# Mutating a nanobody against a bacterial MarR family protein

The target was a MarR family protein from bacteria.

Target sequence: MPSNERHWTFLTNHGHALVCISRDPDVRIRDIAELVGITERAAQSIVADLVEAGYVNRQRIGRRNRYEVNHDRPLRHELEADSRVGELLKVLQV

Starting nanobody, numbered sequentially along the chain: EVQLLESGGGEVQPGGSLRLSCAASGFTDSLNIMSWYRQAPGKQREWVSTITLGGRSFYAESVKGRFTISRDNAKNTLYLQMSSLRAEDTAVYYCAAINYDYGSNYYYGYWGQGTLVTVKP

Backbone model:
């Protein structure tokens, strides 16, 4: 019989990427991909989504990006909208 | 069934050094992510450091510059070199590992039993 040893996660890949950025504002796309368990293409798309929606500010410093998380933005889904990014990150001890 | 066994804990004076090891056994695949966590008495478990299969390392701010994580992929062994130890580093240190199920919201996770590090006052 197949073993059911898998665990699931509460957060989406966008949520996990946000945690990565919050922990290391100089994190690279490759590192996000490895930490989250997704492709670099998926990580690039996710970071672009976060920047476009105003959850993350991206600044080029030399040849690297540096990120800043906007803690005051409300979460997106109707079920989550009473909470802000900063509250989520605080619960996750980031 | 993967088993993680930590070793190398003990008592040390402030400013001292210790090296923790975590041997992974009973596996057939490489472990994607390996990490150290710690739990001080009466506190929540906290993340210390992570290293990827590709060798990229990440650290909690409280340990940057003092701790170095490394891994030997051939032996599936994780290490934590701790230096400049402080009383606040006193905790049970846990080894953790993740293998991803790519394309899903699932992962395979493993925890060791812990090894105690005591930094004397």
């Amino acid at each position: 019989m197949p073993s059911n040893e898998r665990h699931w996660t509460f957060l989406t890949n966008h949520g996990h990427a946000l945690v990565c950025i919050s922990r290391d504002p100089d994190v690279r796309i490759r590192d996000i991909a490895e930490l989250v368990g997704i492709t670099e293409r998926a990580a690039q798309s996710i970071v672009a989504d976060l920047v476009e929606a105003g959850y993350v500010n991206r600044q080029r410093i030399g040849r690297r990006n540096r990120y800043e998380v906007n803690h005051d933005r409300p979460l997106r889904h109707e079920l989550e909208a009473d909470s802000r990014v900063g509250e989520l990150l605080k619960v996750l001890q980031v | 069934e993967v088993q993680l066994l930590e070793s190398g804990g003990g008592e040390v004076q402030p400013g001292g050094s210790l090296r923790l090891s975590c041997a992974a056994s009973g596996f057939t695949d490489s472990l994607n992510i390996m990490s150290w966590y710690r739990q001080a008495p009466g506190k929540q478990r906290e993340w210390v450091s992570t290293i990827t299969l590709g060798g990229r390392s990440f650290y909690a701010e409280s340990v940057k510059g003092r701790f170095t994580i490394s891994r030997d992929n051939a032996k599936n062994t994780l290490y934590l070199q701790m230096s400049s130890l402080r009383a606040e580093d006193t905790a049970v240190y846990y080894c953790a590992a993740i293998n991803y199920d790519y394309g899903s919201n699932y992962y395979y996770g493993y925890w060791g039993q812990g090894t105690l590090v005591t930094v004397k006052p």

Every structure and binding outcome here was predicted by computation, and none was measured.

## The CDR3 tyrosines

The first mutant combined Tyr100Ile and Tyr102Pro in the nanobody's third binding loop, CDR3, and was predicted to be a weaker binder than the parent sequence. Neither version could be placed on the target reliably, so no contact explained the result. Both mutations removed an aromatic ring, and proline also restricts the backbone, so either lost surface or a changed loop shape may have been responsible.

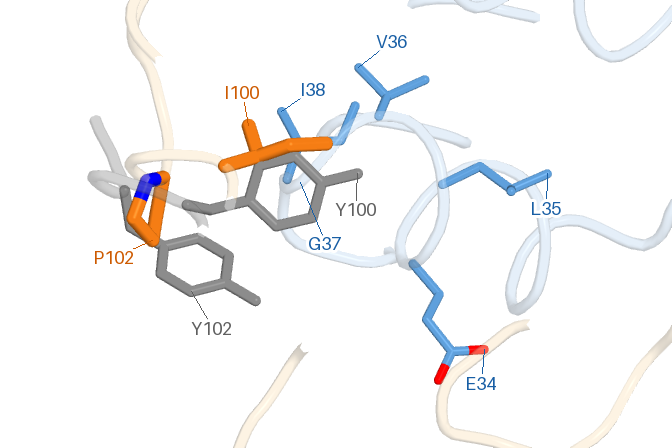
Tyr100Ile and Tyr102Pro with target residues Glu34 to Ile38, showing old side chains in gray, new ones in orange and the target's residues in blue. The close-ups each come from a single predicted structure, whose polar contacts are dashed; only those that persist from model to model count as bonds in the text.

With Tyr100Gln and Asn105Tyr, both in CDR3, the modelled interaction lost strength against the parent sequence. The binding geometry was uncertain before and after. In effect the loop gave up a tyrosine at one position and acquired one at another, which suggested that the placement of its aromatic rings mattered.

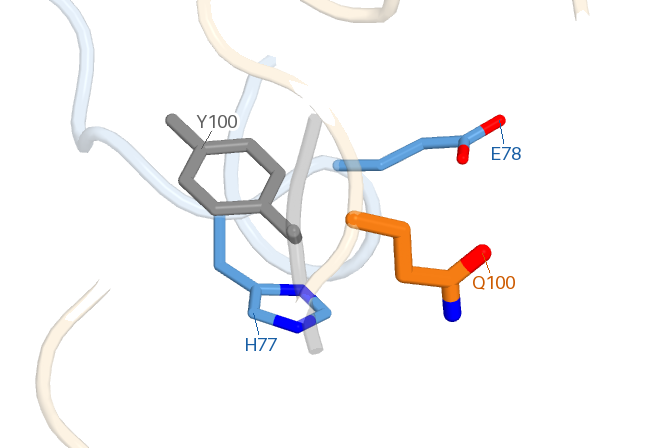
Tyr100Gln with target residues His77 and Glu78, with the old binder laid onto the new pose.

Carrying Phe58His in CDR2 along with Tyr106His and Gly109Ser in CDR3, the nanobody was impaired in predicted binding. Histidine is smaller and more polar than either residue it replaced, and serine allows fewer backbone shapes than glycine. Without a dependable model of the complex, these possible costs could not be separated.

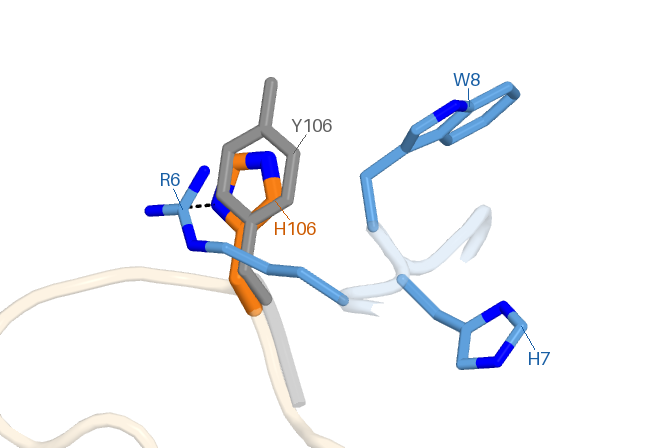
Tyr106His with target residues Arg6, His7 and Trp8.

Once Tyr108Thr was introduced on its own, the nanobody was expected to bind more loosely. Its contacts were unresolved, but this time the loss belonged to a single CDR3 position. Threonine retains a hydroxyl group on a short, branched side chain, so the missing feature was probably tyrosine's ring or its reach.

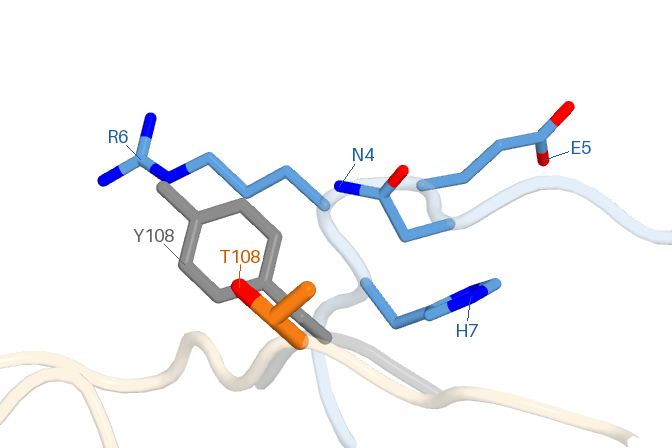
Tyr108Thr with target residues Asn4 to His7.

## CDR2, alone and with CDR3

The Arg56Gln mutant was computed to be about as effective a binder as the parent sequence, and the mutation was not kept. It replaced a positive charge in CDR2 with a neutral, polar amide. No trustworthy contacts were available for either residue, but the charge appeared to offer little net benefit in this background.

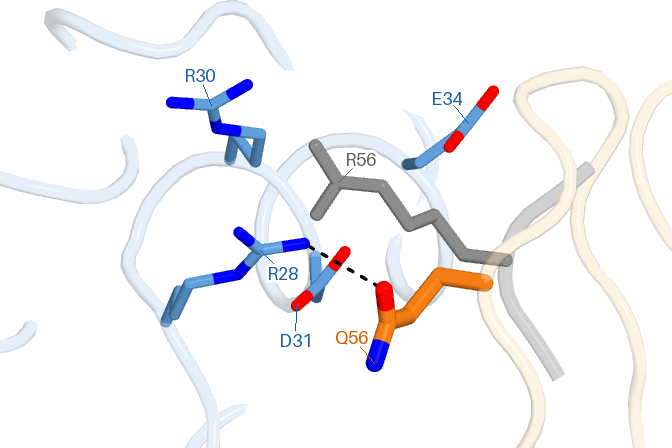
Arg56Gln with target residues Arg28, Arg30, Asp31 and Glu34.

When Phe58Met joined Tyr100Ile and Tyr102Pro, the predicted interaction was weaker than that of the parent sequence. Again the nanobody had no well-defined position on the target. The CDR3 pair had already fared poorly by itself, and a flexible, hydrophobic methionine in place of the CDR2 ring did not rescue it.

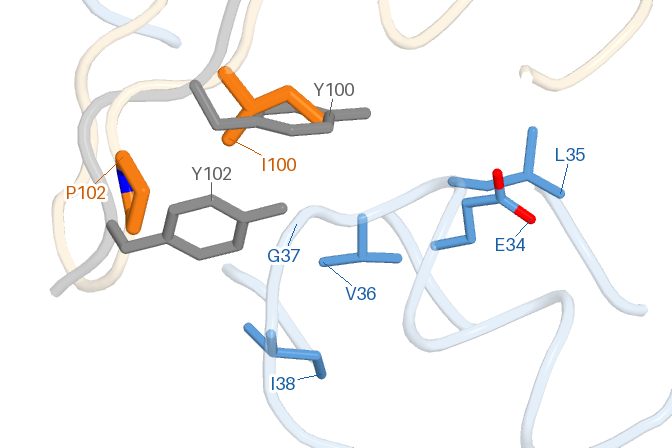
Tyr100Ile and Tyr102Pro with target residues Glu34, Leu35, Val36, Gly37 and Ile38.

A mutant bearing Thr50Phe in CDR2, plus Tyr102Phe and Asn105Arg in CDR3, showed poorer computed binding. Tyr102Phe removed only a hydroxyl, whereas the other mutations added a bulky ring and a long, positively charged side chain. Any of them could have been at fault, and the models were too uncertain to say which.

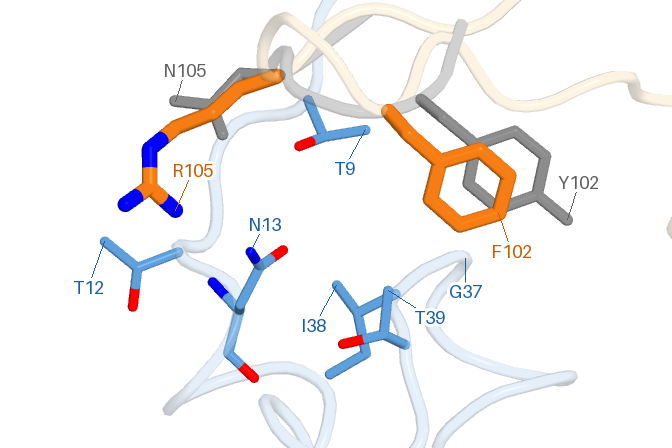
Asn105Arg and Tyr102Phe with target residues Thr9, Thr12, Asn13 and Gly37 to Thr39.

With Phe58Leu and Tyr100Gln in place, the nanobody was predicted to hold the target more loosely. Contacts again offered no explanation. Glutamine at position 100 had now appeared in weaker mutants with different partners, hinting that Tyr100 was useful, although losing the ring at position 58 could also have mattered.

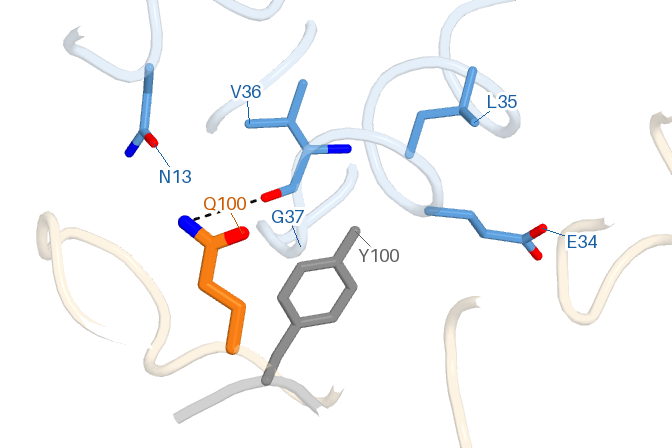
Tyr100Gln with target residues Asn13 and Glu34 to Gly37.

## Along CDR3, from position 100 to 108

Tyr108Ser gave a weaker predicted binder than the parent sequence. Although the complex remained poorly defined, the result agreed with the earlier threonine mutant. Neither small, hydroxyl-bearing side chain could stand in for Tyr108, strengthening the inference that its broad aromatic surface was the useful part.

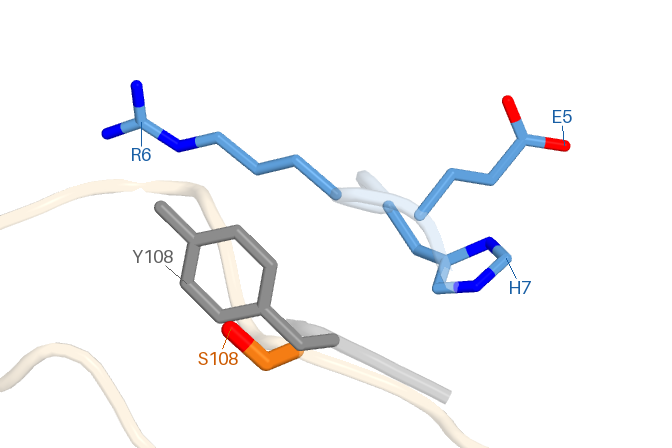
Tyr108Ser with target residues Glu5, Arg6 and His7.

The interaction made by the Tyr100Arg and Tyr108His mutant lost strength in the prediction. Arginine preserved length and histidine preserved a flat ring, but both are more polar than tyrosine. Such partial likenesses apparently fell short in combination, though no reliable contacts showed where the cost arose.

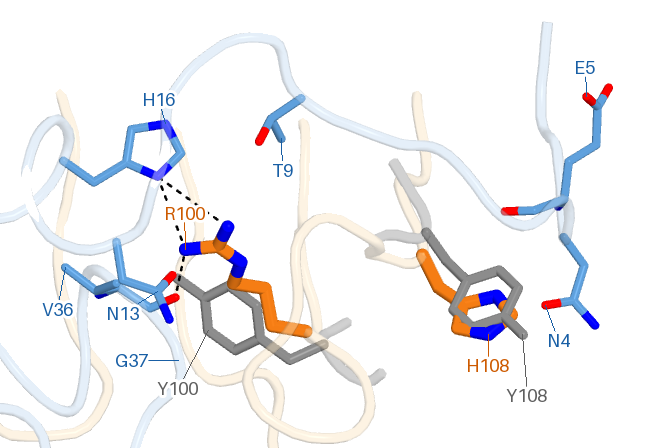
Tyr100Arg and Tyr108His with target residues Asn4, Glu5, Thr9, Asn13, His16, Val36 and Gly37.

Carrying only Tyr102Glu, the nanobody was impaired in modelled binding. Earlier mutations at position 102 had always come with others, so this was the first direct evidence that the position mattered. The binding geometry was still unsettled, but exchanging a ring for a carboxylate plausibly removed packing surface or introduced a charge that was costly to bury.

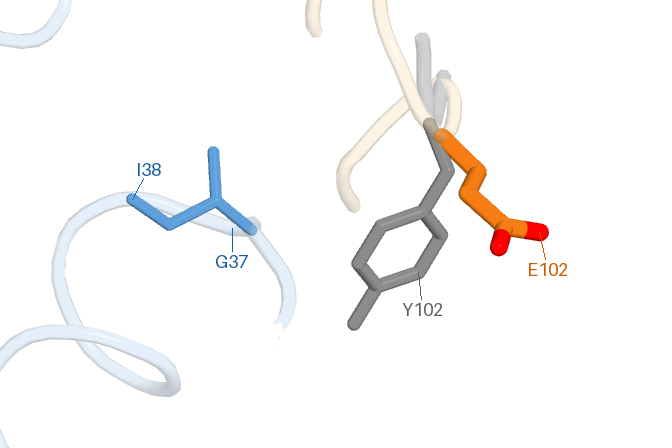
Tyr102Glu with target residues Gly37 and Ile38.

After Asp101Met, Asn105His and Tyr107Thr were made together, the nanobody was expected to bind less tightly. CDR3 lost a negative charge, exchanged an amide for an imidazole and gave up a tyrosine. With no credible placement on the target, the loss could not be assigned to any one of these changes.

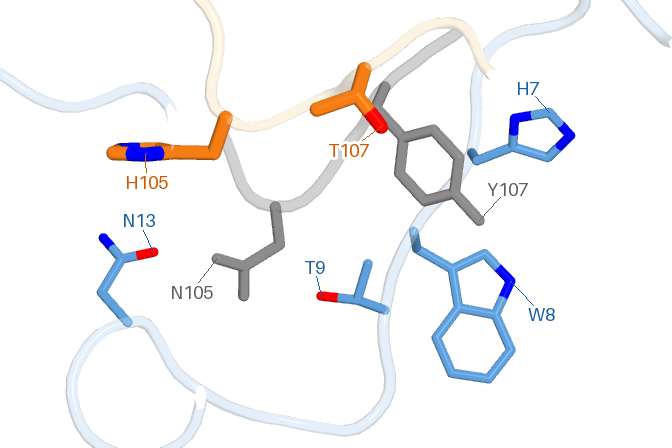
Tyr107Thr and Asn105His with target residues His7, Trp8, Thr9 and Asn13.

The Tyr106Leu mutant was predicted to bind about as well as the parent sequence, and was not carried forward. Its contacts were uncertain too. Leucine is hydrophobic but has neither a ring nor a hydroxyl, so nonpolar bulk seemed to be sufficient at position 106.

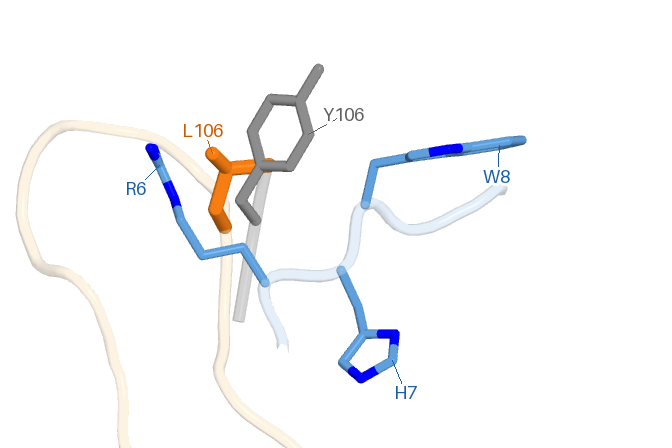
Tyr106Leu with target residues Arg6, His7 and Trp8.

With Asp101Glu, Asn105Glu and Tyr108Ser, the computed interaction lost strength against the parent sequence. No dependable structure emerged to explain it. Tyr108Ser had been unfavorable alone and might have accounted for the loss, leaving the effects of the two glutamates unknown.

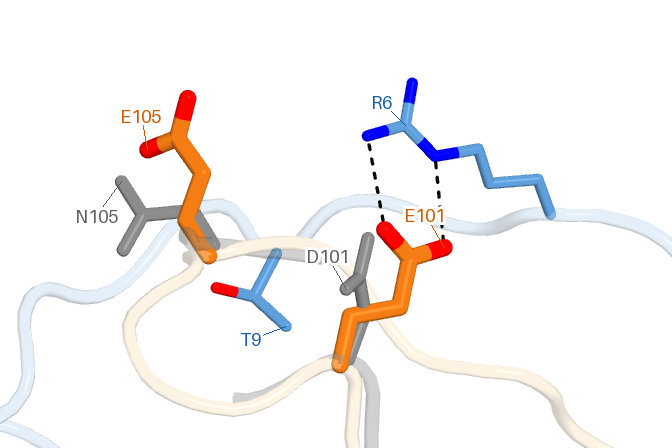
Asn105Glu and Asp101Glu with target residues Arg6 and Thr9.

Carrying Asp101Glu alone, the nanobody was improved in predicted binding. Unlike its parent, this mutant could be placed on the target with some confidence, and its Glu101 formed a salt bridge with target Arg6. Glutamate has the same charge as aspartate but is one methylene group longer, which may have let it reach the arginine. The preceding mutant had included the same mutation, so its companions there had apparently outweighed the benefit. The Asp101Glu mutant became the parent sequence.

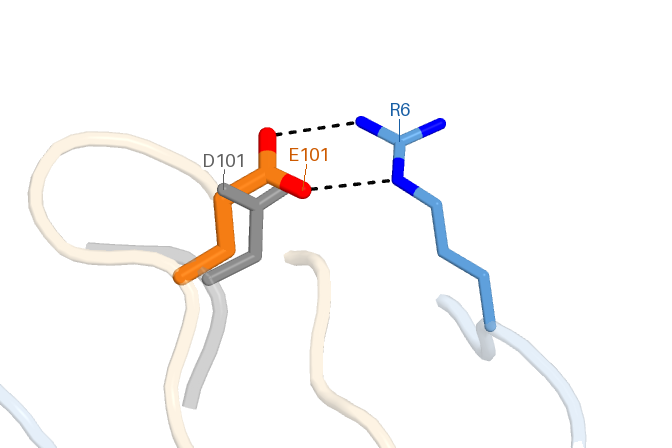
Asp101Glu with target residue Arg6.

## Around the target's Glu34 helix and His7 strand

Once Gly54Ser and Tyr107Phe were added, the nanobody was predicted to bind more tightly. In CDR2, the backbone of Gly54 had hydrogen-bonded to Glu34, on a target helix. Ser54 kept that bond and also engaged Glu34 through its side chain, a small hydroxyl being a natural partner for a carboxylate.

In CDR3, Phe107 behaved as Tyr107 had, pairing its backbone with that of target His7 and resting against target His7 and Thr9. The serine's new bond was therefore the likelier source of the gain, although neither mutation was tested alone. Both entered the parent sequence.

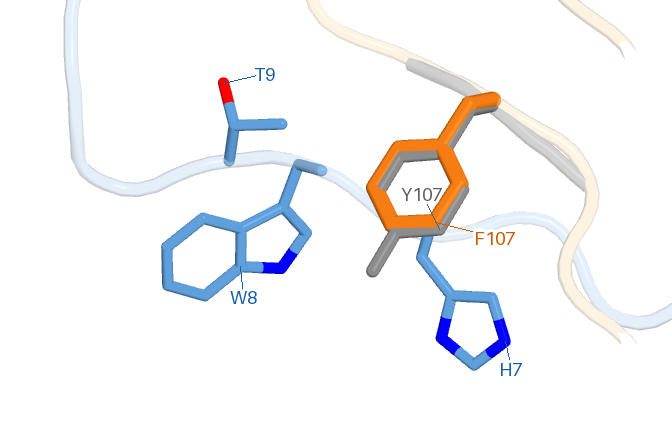
Tyr107Phe with target residues His7, Trp8 and Thr9.

Leu53Lys, in CDR2, gave a binder computed to be about as effective as the parent sequence. Leu53 had only grazed target Glu34, while Lys53 hydrogen-bonded to it through the backbone. No salt bridge appeared despite the opposite charges, which may explain why lysine brought no clear advantage. Leu53 was retained.

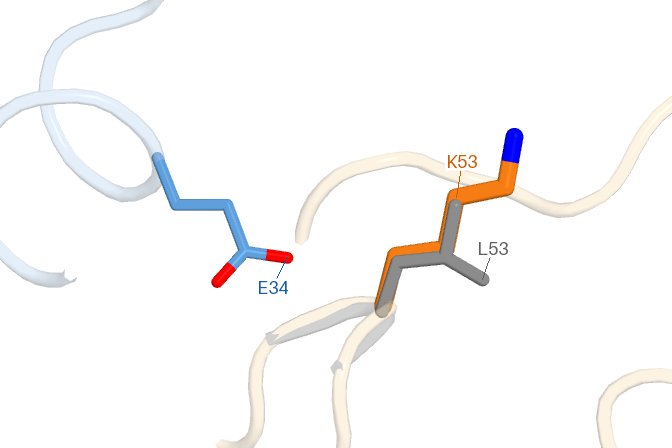
Leu53Lys with target residue Glu34.

With Asp29Ser, Arg56Tyr and the reversion Phe107Tyr, the predicted interaction gained a great deal of strength over the parent sequence. Position 29, in CDR1, made no consistent target contact before or after, and Tyr107 kept the same contacts with target His7 and Thr9 as Phe107.

The visible changes centered on CDR2. Arg56 had lain against target Asp31 and formed a salt bridge with it, but had also sat near the like charge of target Arg28. Tyr56 instead hydrogen-bonded to target Asp24 and packed against target Val27, Asp31 and Leu35. The nanobody's Phe58 left target Asp24 and Asp31 and gained contact with target Arg23, while the framework residue Trp47 lost its own contact with that arginine.

Removing the charge with glutamine had made little difference earlier, albeit in another background, so tyrosine's packing and hydrogen bond seemed a better explanation than relief of repulsion alone. That remained an inference, since the three mutations were made together. All three were kept.

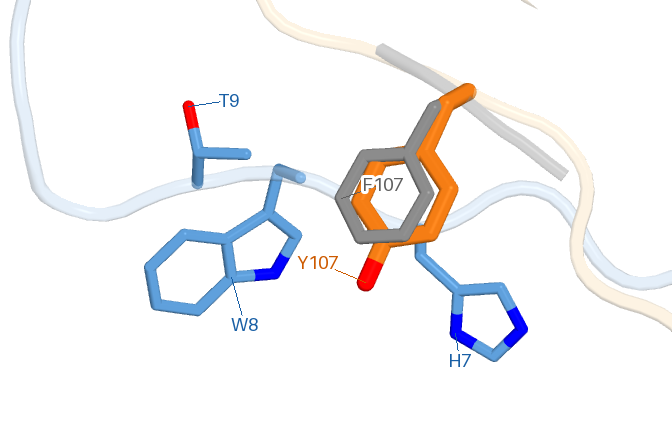
Phe107Tyr with target residues His7, Trp8 and Thr9.

## The whole interface

That last mutant was the best design overall, with far better predicted binding than the starting nanobody and an interface modelled with moderate confidence. It differed from the start by Asp29Ser, Gly54Ser, Arg56Tyr and Asp101Glu.

Final nanobody: EVQLLESGGGEVQPGGSLRLSCAASGFTSSLNIMSWYRQAPGKQREWVSTITLSGYSFYAESVKGRFTISRDNAKNTLYLQMSSLRAEDTAVYYCAAINYEYGSNYYYGYWGQGTLVTVKP

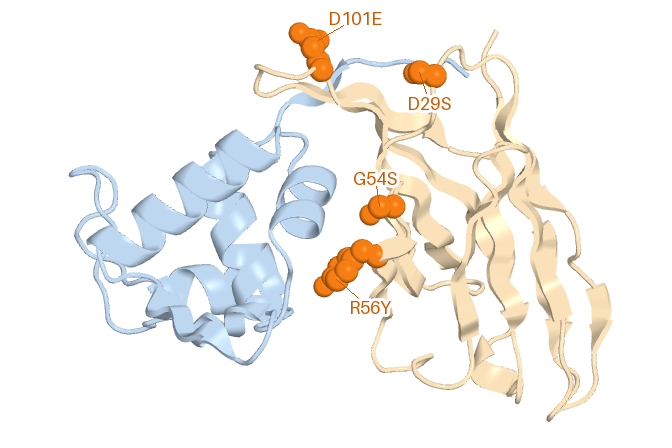
The final complex, with the target in pale blue, the binder in pale orange and the side chains that differ from the start as orange spheres.

The predictions favored a binder that engaged two parts of this target. One was the N-terminal strand and its flanking residues, where the nanobody's Asn105, Tyr107 and Gly109 paired backbone to backbone with target Thr9, His7 and Glu5, respectively. The side chain of Asn105 also bonded to Thr9. Target Arg6 was best served by the longer acidic residue, glutamate, at position 101 and by tyrosine at 108. Position 106, lying against target Arg6 to Trp8, accepted tyrosine or leucine, and position 107 made the same contacts with tyrosine or phenylalanine.

The other part was the largely helical surface from target Arg23 to Ile38. Here the models favored small hydroxyl side chains at nanobody positions 52 and 54 to bond with target Glu34, and hydrophobic surface from Ile33, Tyr56 and Phe58 around target Leu35. From CDR3, Tyr100 bonded to the backbone of target Leu35 and covered Val36 and Gly37, while Tyr102 lay against target Gly37 and Ile38.

The predictions argued against small polar residues at position 108 and glutamate at 102. Replacing Tyr100, Asn105 or Phe58 also looked risky, though those positions were changed only in combinations. Overall, they favored preserving CDR3's aromatic surface and backbone pairing, reaching target Arg6 with a glutamate, and meeting the helical surface with hydroxyls and rings from CDR2.